A phenylalanine lies at the heart of this site, on a strand among other greasy side chains, with charged loops nearby. It belongs to a putative DUF955 family protein from Corynebacterium, shown here in what may be a single domain, and it faces a 65-residue, three-helix minibinder.

Target: MAEMIYQRARREAKEIRRGFEVGRSGTADLEKIALELGAEVYFANLEKNLAGFIIREPSDAFANIFINSNDTLTRQRFTLAHEIGHLVDRRVVYDDDPEYSFMDYRDQRSDRQERDGLHEFFADEFACELLMPALPFLTAYFEDGKYAVANKFGVSLSAVEKRFRRLQVHEPEELAGV

Starting binder: SEEELIKRLRSINSEFSKKFAKASPDEKKDLIREFVRKLKEEKKGNKTKPDSIFQIILKRFLRNQ

Here is the predicted structure of the unmutated complex.
């Protein structure tokens, strides 16, 4: 009956991919997606531990996404996909309440307890499915290995390894009962 | 002028980065709000420039600081 958070995140990412191209490198396709979903994207030389953030204030017509331009391009790409995930996650609430405000930020020192763990989990799962669709990812992983996968999807090796582990724990719907 | 806008944008970004580096978890959200507010005020106060030009300047100079 109830949909798990990882299932919702993956479903939403699949819906985005049906409507938009997601390229293998850079941020241009993700910037287009963000704009179409109601967010403006900015790249800035931010504090080194702040990978990015999204913020929407009640008066805003658009949410505002900032990405740390000091990070590698592959990391900027993942961070942008992650922030789009926050936008998608929150859209159900702010569609019904134009005064709804929210902020999510990604600090590499992430040692705080009481963080919005469910929102962060959703955004990470969303970003992974958006950038690394499960079946093409697993096919490439088993046929060509992790380095080829990282190159194919324009992500870091650590993102590939994390995605693989999560797919073992949370089996893709496409493989359920197989 | 464009030079003065660039200086102000760099100052806003530098101040934010310094404060964020030292901030407690409780302070970080307020710092982000202040940063975005100051950038919005610069966009509004520079009404003689089209929005796309402001975006290009912001993207280029905050990115290459």
């Amino acid at each position: 009956m109830a949909e798990m958070i990882y299932q919702r995140a993956r479903r939403e990412a699949k819906e985005i991919r049906r409507g938009f191209e997601v390229g293998r490198s850079g941020t241009a396709d993700l910037e287009k997606i963000a704009l179409e979903l109601g967010a403006e994207v900015y790249f800035a030389n931010l504090e080194k531990n702040l990978a990015g953030f999204i913020i929407r204030e009640p008066s805003d017509a658009f949410a505002n996404i900032f990405i740390n331009s000091n990070d590698t391009l592959t990391r900027q790409r993942f961070t942008l996909a992650h922030e789009i995930g926050h936008l998608v996650d929150r859209r159900v609430v702010y569609d019904d309440d134009p005064e709804y405000s929210f902020m999510d930020y990604r600090d590499q020192r992430s040692d705080r307890q009481e963080r919005d763990g469910l929102h962060e989990f959703f955004a990470d799962e969303f970003a992974c499915e958006l950038l690394m669709p499960a079946l093409p990812f697993l096919t490439a992983y088993f046929e060509d290995g992790k380095y080829a996968v990282a190159n194919k999807f324009g992500v870091s090796l650590s993102a590939v390894e994390k995605r693989f582990r999560r797919l073992q724990v949370h089996e893709p719907e496409e493989l359920a009962g197989v | 002028s464009e030079e003065e806008l660039i200086k102000r944008l760099r100052s806003i970004n530098s101040e934010f980065s310094k404060k964020f580096a030292k901030a407690s978890p409780d302070e970080k959200k307020d710092l982000i709000r202040e940063f975005v507010r100051k950038l919005k005020e610069e966009k509004k106060g520079n009404k003689t420039k089209p929005d796309s030009i402001f975006q290009i300047i912001l993207k280029r100079f905050l990115r290459n600081q």

All structures and outcomes here are computed, with each change judged from a predicted interface and nothing measured.

That phenylalanine is the target's F53. The binder's second helix covers it and neighbouring I55, F66, M103 and Y105. The first helix lies along the target's N45 to L50 loop, and the third runs beside its E40 to A44 strand. Swaps always refer to the binder, and each variant is compared with the working design, initially the starting sequence.

With F20Y and K59R, the ranking is essentially unchanged. The new hydroxyl at position 20 lets it hydrogen-bond to target D107, but the ring leaves Y105. R59 keeps the salt bridge to target E31 while losing contact with F43. Gains and losses may cancel, and neither swap is kept.

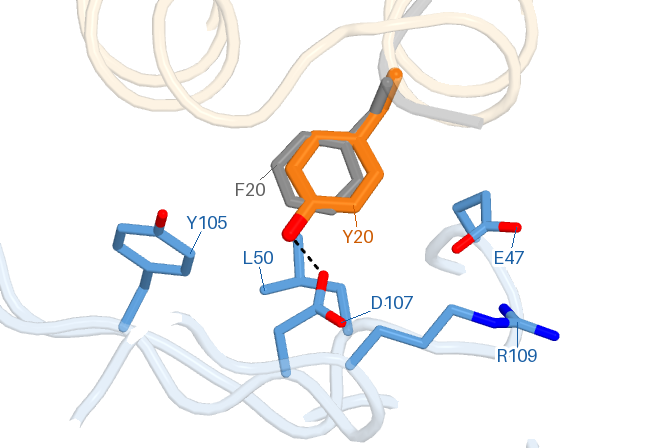
F20Y beside target E47, L50, Y105 and D107, with the old side chain gray, the new one orange and target residues blue. Throughout, dashed lines are the polar contacts of just the one model drawn; only those that persist from model to model count as bonds in the text.

A variant carrying F20M, K29G, R33K and L58R is predicted to bind far worse. Methionine only grazes target E47 and L50, where the phenyl ring rested, and glycine has no side chain to lay on target M103 and Y105. K33 also drops the salt bridge to target E57. Thinner packing is a likely cause.

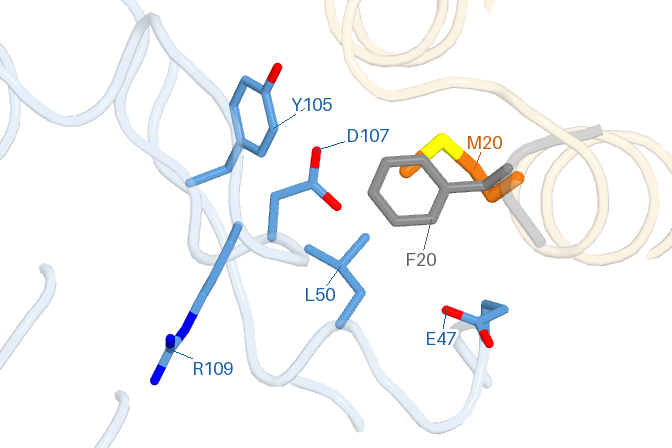
F20M near target E47, L50 and Y105.

Combining S17N, P25E, R37H and N64E improves the modelled interface. In the first helix, serine hydrogen-bonded to the backbone of target E47; the longer asparagine reaches the backbone of N45 as well and lies against L46. In the second, proline hardly met target Y105, whereas E25 hydrogen-bonds to Y105 and S110. Positions 37 and 64 make no lasting contact, so the added polar bonds are the likelier explanation. All four swaps enter the working design.

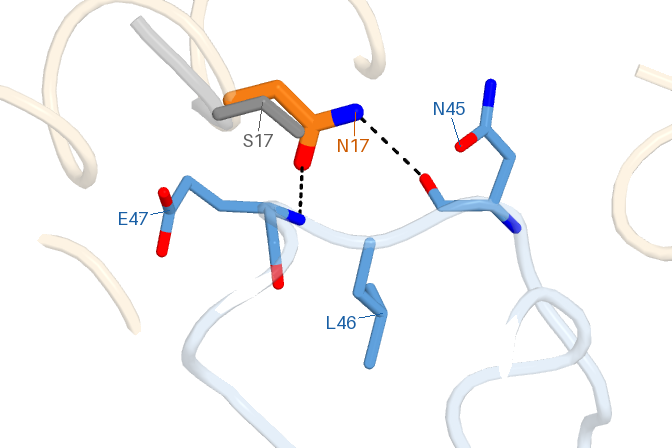
S17N alongside target N45, L46 and E47.

The variant with N13L, K38G, Q55E and K59R ranks better. R59 retains lysine's salt bridge to target E40 and packing on Y42, and adds a hydrogen bond to the V41 backbone, which suits arginine's broad, donor-rich tip. E55 still hydrogen-bonds to target Y42, though its charge sits near E40. L13 gives up a bond to target N45, and position 38 stays off the interface. R59 may outweigh these costs, although it brought no net gain alongside F20Y earlier. All four are carried forward.

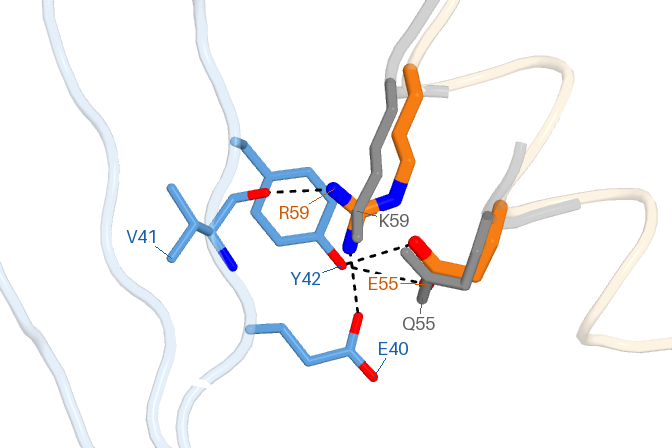
K59R and Q55E facing target E40, V41 and Y42.

Introducing F20K, A21P, I32F and K40E makes the modelled interface deteriorate sharply. No reliable pose emerges, so only the old contacts offer clues. F20 covered target L50, I32 fitted among F53, M103 and Y105, and K40 paired with D60, which glutamate would be expected to repel. Proline may also distort the first helix.

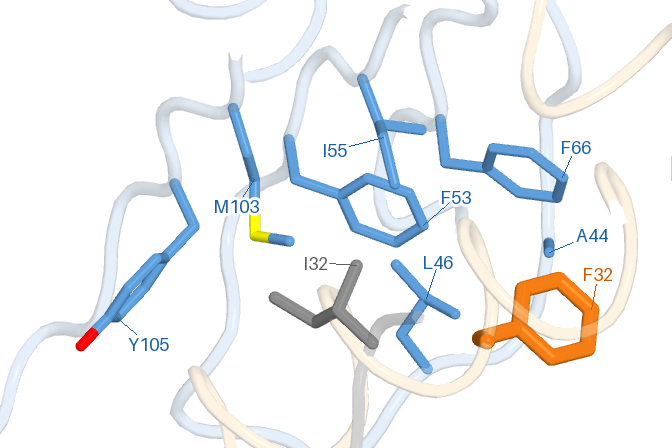
I32F laid onto the working design's pose, among target F53, M103 and Y105.

K28P, L39I, E55M and R59K together rank worse. Proline still touches target Y105 but cannot replace lysine's salt bridge to D107. M55 loses the hydrogen bond to target Y42, and K59 the one to V41, while I39 stays on F66. Much of the packing survives, which suggests that the polar links matter.

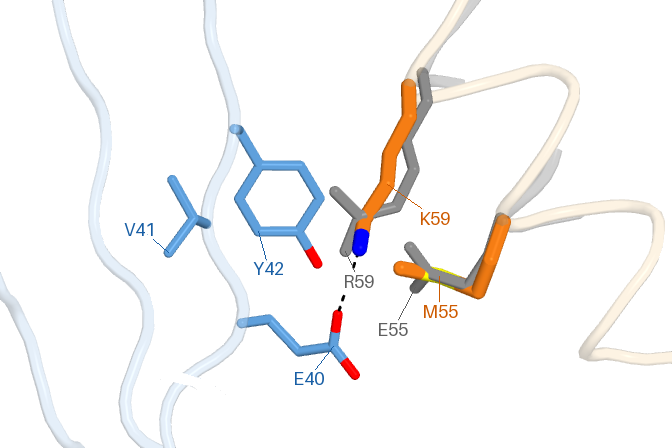
R59K and E55M next to target E40, V41 and Y42.

Predicted binding weakens with E25S, R33H, R59F and L62I. The short serine loses the bonds to target Y105 and S110, and F59 merely brushes Y42, with nothing to offer E40 or V41. I62 makes backbone hydrogen bonds but gives up leucine's packing on target Y42 and A44. These gains, and a bond from H33 to target E57, apparently fall short.

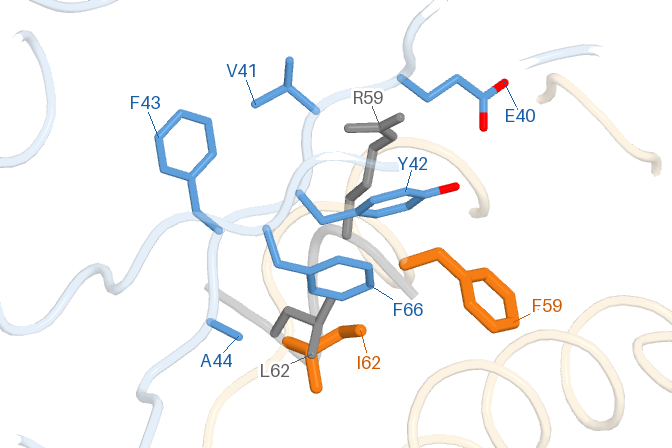
L62I and R59F along the target strand from E40 to A44.

The set R33E, L58M, L62F and R63E also ranks worse. E33 and M58 keep their predecessors' contacts, and F62 spreads further, onto target F43 and F66. Yet R59 loses its salt bridge to target E40. Replacing two arginines with glutamates may also be unwelcome against an acidic surface, so broader packing is no guarantee.

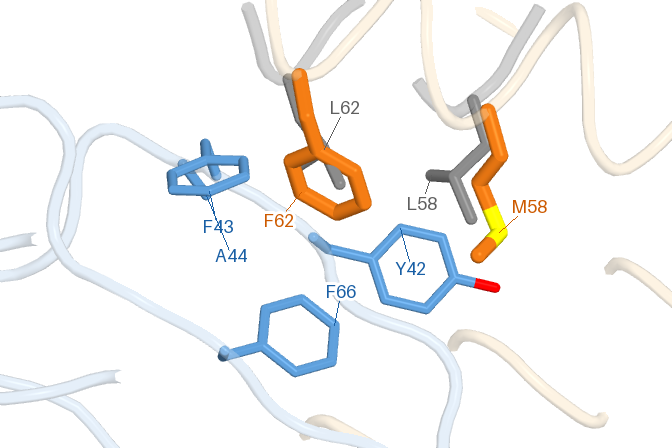
L62F and L58M with target Y42, F43, A44 and F66.

A variant with R33M, L39Q, R59T and Q65N is predicted to bind much worse. M33 extends onto target I55 and E57, and N65 keeps a backbone bond to N45. However, polar Q39 leaves target F66, and the short T59 abandons E40, V41 and Y42. Losing both a hydrophobic contact and a polar anchor could explain the drop.

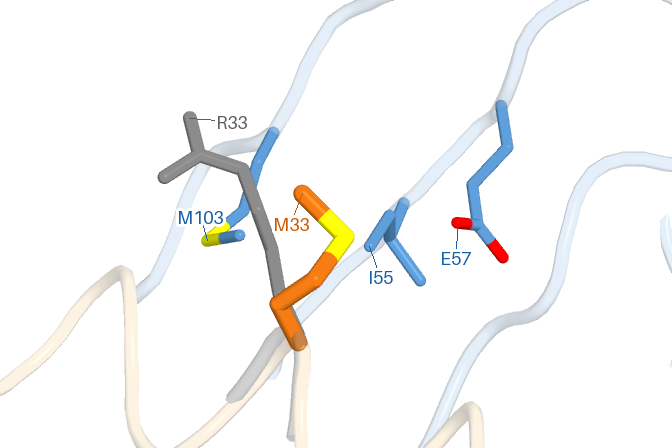
R33M near target I55, E57 and M103.

With K28R, I32R, L39I and E55R, the modelled interface deteriorates badly. R32 takes over the salt bridge to target D107 from position 28, but brings a charge into the greasy patch around F53, probably at a high cost. R28 is left near the like-charged target R109, and I39 slips off F66. A new pairing of R55 with target E40 does not rescue the variant.

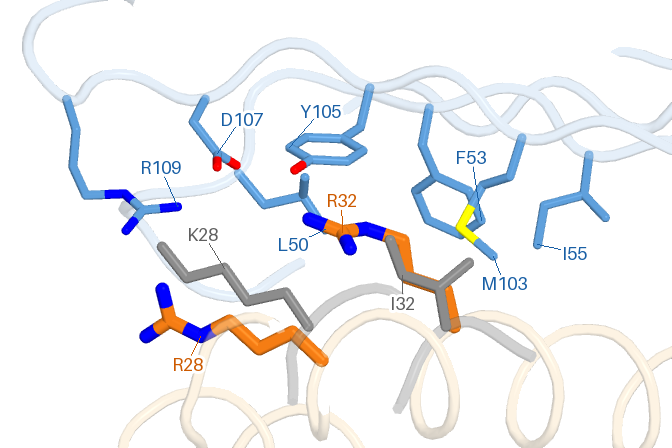
I32R and K28R amid target F53, Y105, D107 and R109.

The swaps F20Y, E25D, K29E and R63Y give a worse ranking. Y20 again bonds to target D107, but its backbone link to R109 disappears. E29 gains a salt bridge to target R112, and Y63 settles on F43. D25, one carbon shorter than glutamate, loses the bonds to target Y105 and S110, hinting that reach matters here as well as charge.

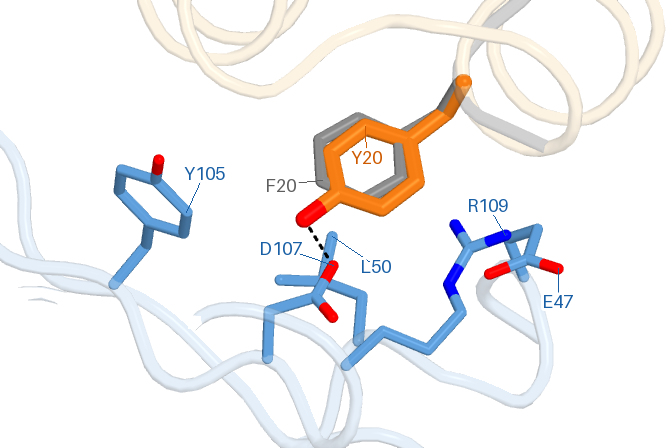
F20Y with target E47, L50, D107 and R109.

Putting together F20Y, K28E, K29E and L39I ranks far worse, and the binder finds no dependable placement. K28E is a natural suspect, since it puts an acid where lysine paired with target D107, and the other swaps have each appeared in variants that held a pose. Their combined effect could also be responsible.

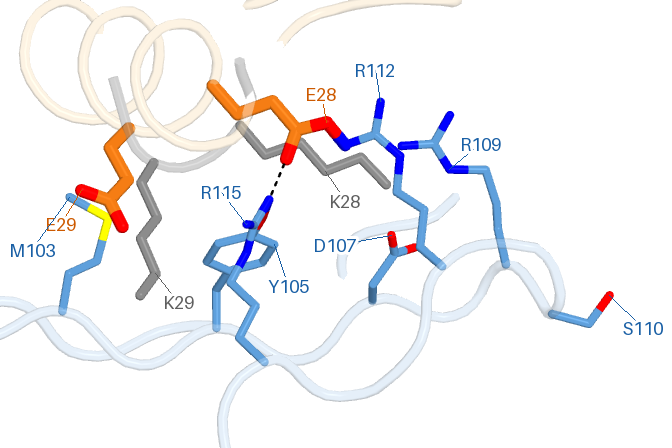
K28E and K29E near target M103, Y105, D107 and R109.

Predicted binding falls steeply with K28L, I32F, F35Y and V36A, and the binder shifts to another pose. L28 meets target R115 instead of Y105 and D107, and F32 spreads to L50. Y35 leaves target F66 and bonds to the E47 backbone, while A36 leaves I55. Reshaping so much of the central face probably spoils its fit around target F53.

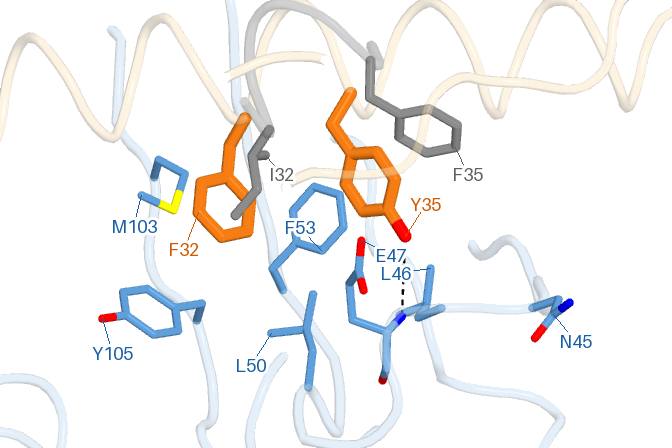
I32F and F35Y among target L46, E47, F53 and Y105.

The pair R33L and K40Y ranks worse. Leucine keeps target M103 and adds I55, but tyrosine finds no stable partner where lysine bridged to target D60. That lost charge pair is the simplest explanation, though removing the arginine may contribute.

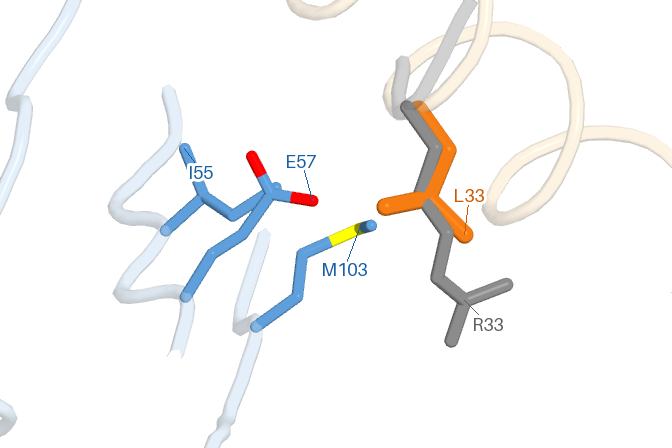
R33L beside target I55, E57 and M103.

The modelled interface deteriorates with K28R, R33N, L39I and K40M. This time R28 preserves the salt bridge to target D107, but N33 scarcely reaches M103, I39 comes off F66, and uncharged M40 cannot pair with D60. The second helix seems to loosen its hold in several places.

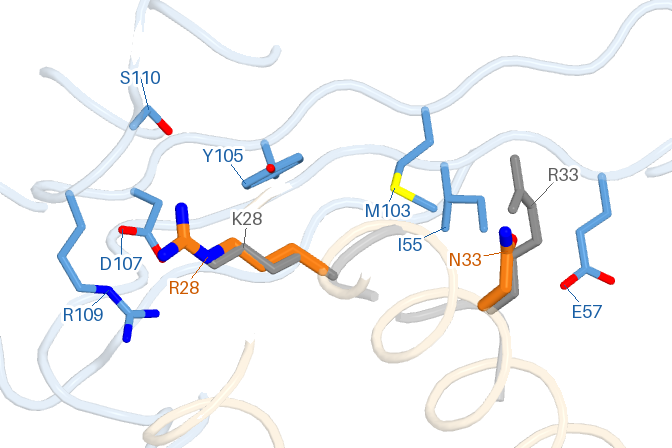
K28R and R33N facing target M103, Y105, D107 and R109.

A variant bearing F16V, K29F, K40Y and E55F is predicted to bind far worse, with no trustworthy pose to inspect. Valine may be too small to cover target L50 as F16 did. The new rings replace residues that lay on target M103 and Y105, paired with D60 and bonded to Y42, but the blame cannot be divided.

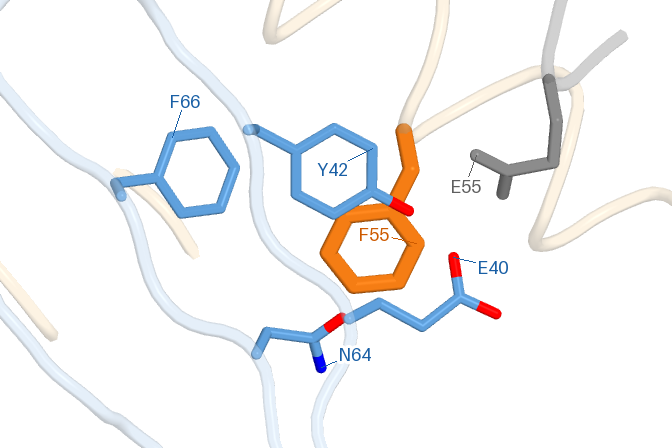
E55F laid onto the working design's pose, near target E40, Y42 and F66.

With V36I and F61V, the modelled interface improves. Isoleucine keeps valine's contacts with target F53 and I55, and with its extra carbon reaches F66 too. Position 61 has no lasting target contact either way. Nearby H37 now bonds to target E57, and L62 regains a backbone bond to N45. Better filling of the hydrophobic patch is a plausible reason, although F61V could act indirectly. Both swaps are kept.

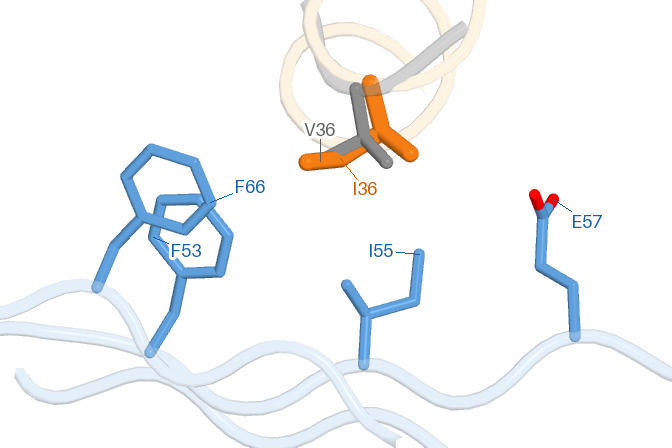
V36I against target F53, I55 and F66.

This variant is the best overall. It ranks far better than the start and has a confidently predicted interface, carrying N13L, S17N, P25E, V36I, R37H, K38G, Q55E, K59R, F61V and N64E.

Final binder: SEEELIKRLRSILSEFNKKFAKASEDEKKDLIREFIHGLKEEKKGNKTKPDSIFEIILRRVLREQ

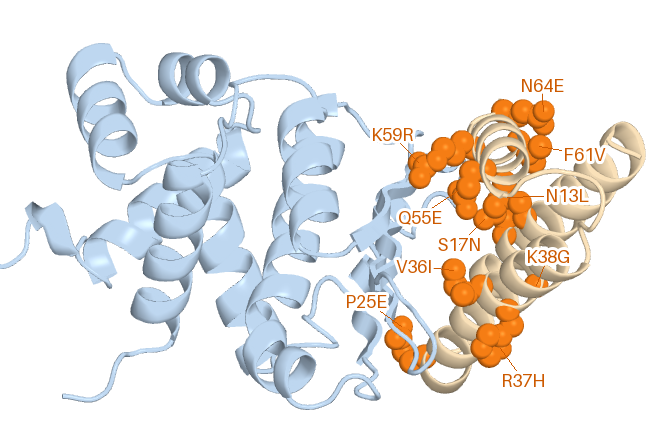
The final complex, with the target pale blue, the binder pale orange and side chains that differ from the start as orange spheres.

Since no swap was tried alone, the lessons are patterns across variants. The predictions favor a closely fitted hydrophobic face on the second helix, with binder I32, F35, I36 and L39 covering the patch formed by target F53, I55, F66, M103 and Y105. On the first helix, they favor phenylalanines at 16 and 20 over target L50, and an asparagine at 17 to bond with the loop backbone. On the third, leucines at 58 and 62 lie against target Y42.

Around this core, they favor polar side chains with enough reach: binder E25 for target Y105 and S110, binder K28 for target D107, binder K40 for target E57 and D60, and binder R59 for target E40 and V41. The long chains of binder K29 and R33 also rest on target M103. The changes to avoid, by these predictions, are charge or extra ring bulk at position 32, shrinking the side chains that cover the target, and shortening, neutralising or reversing the charged residues at the rim.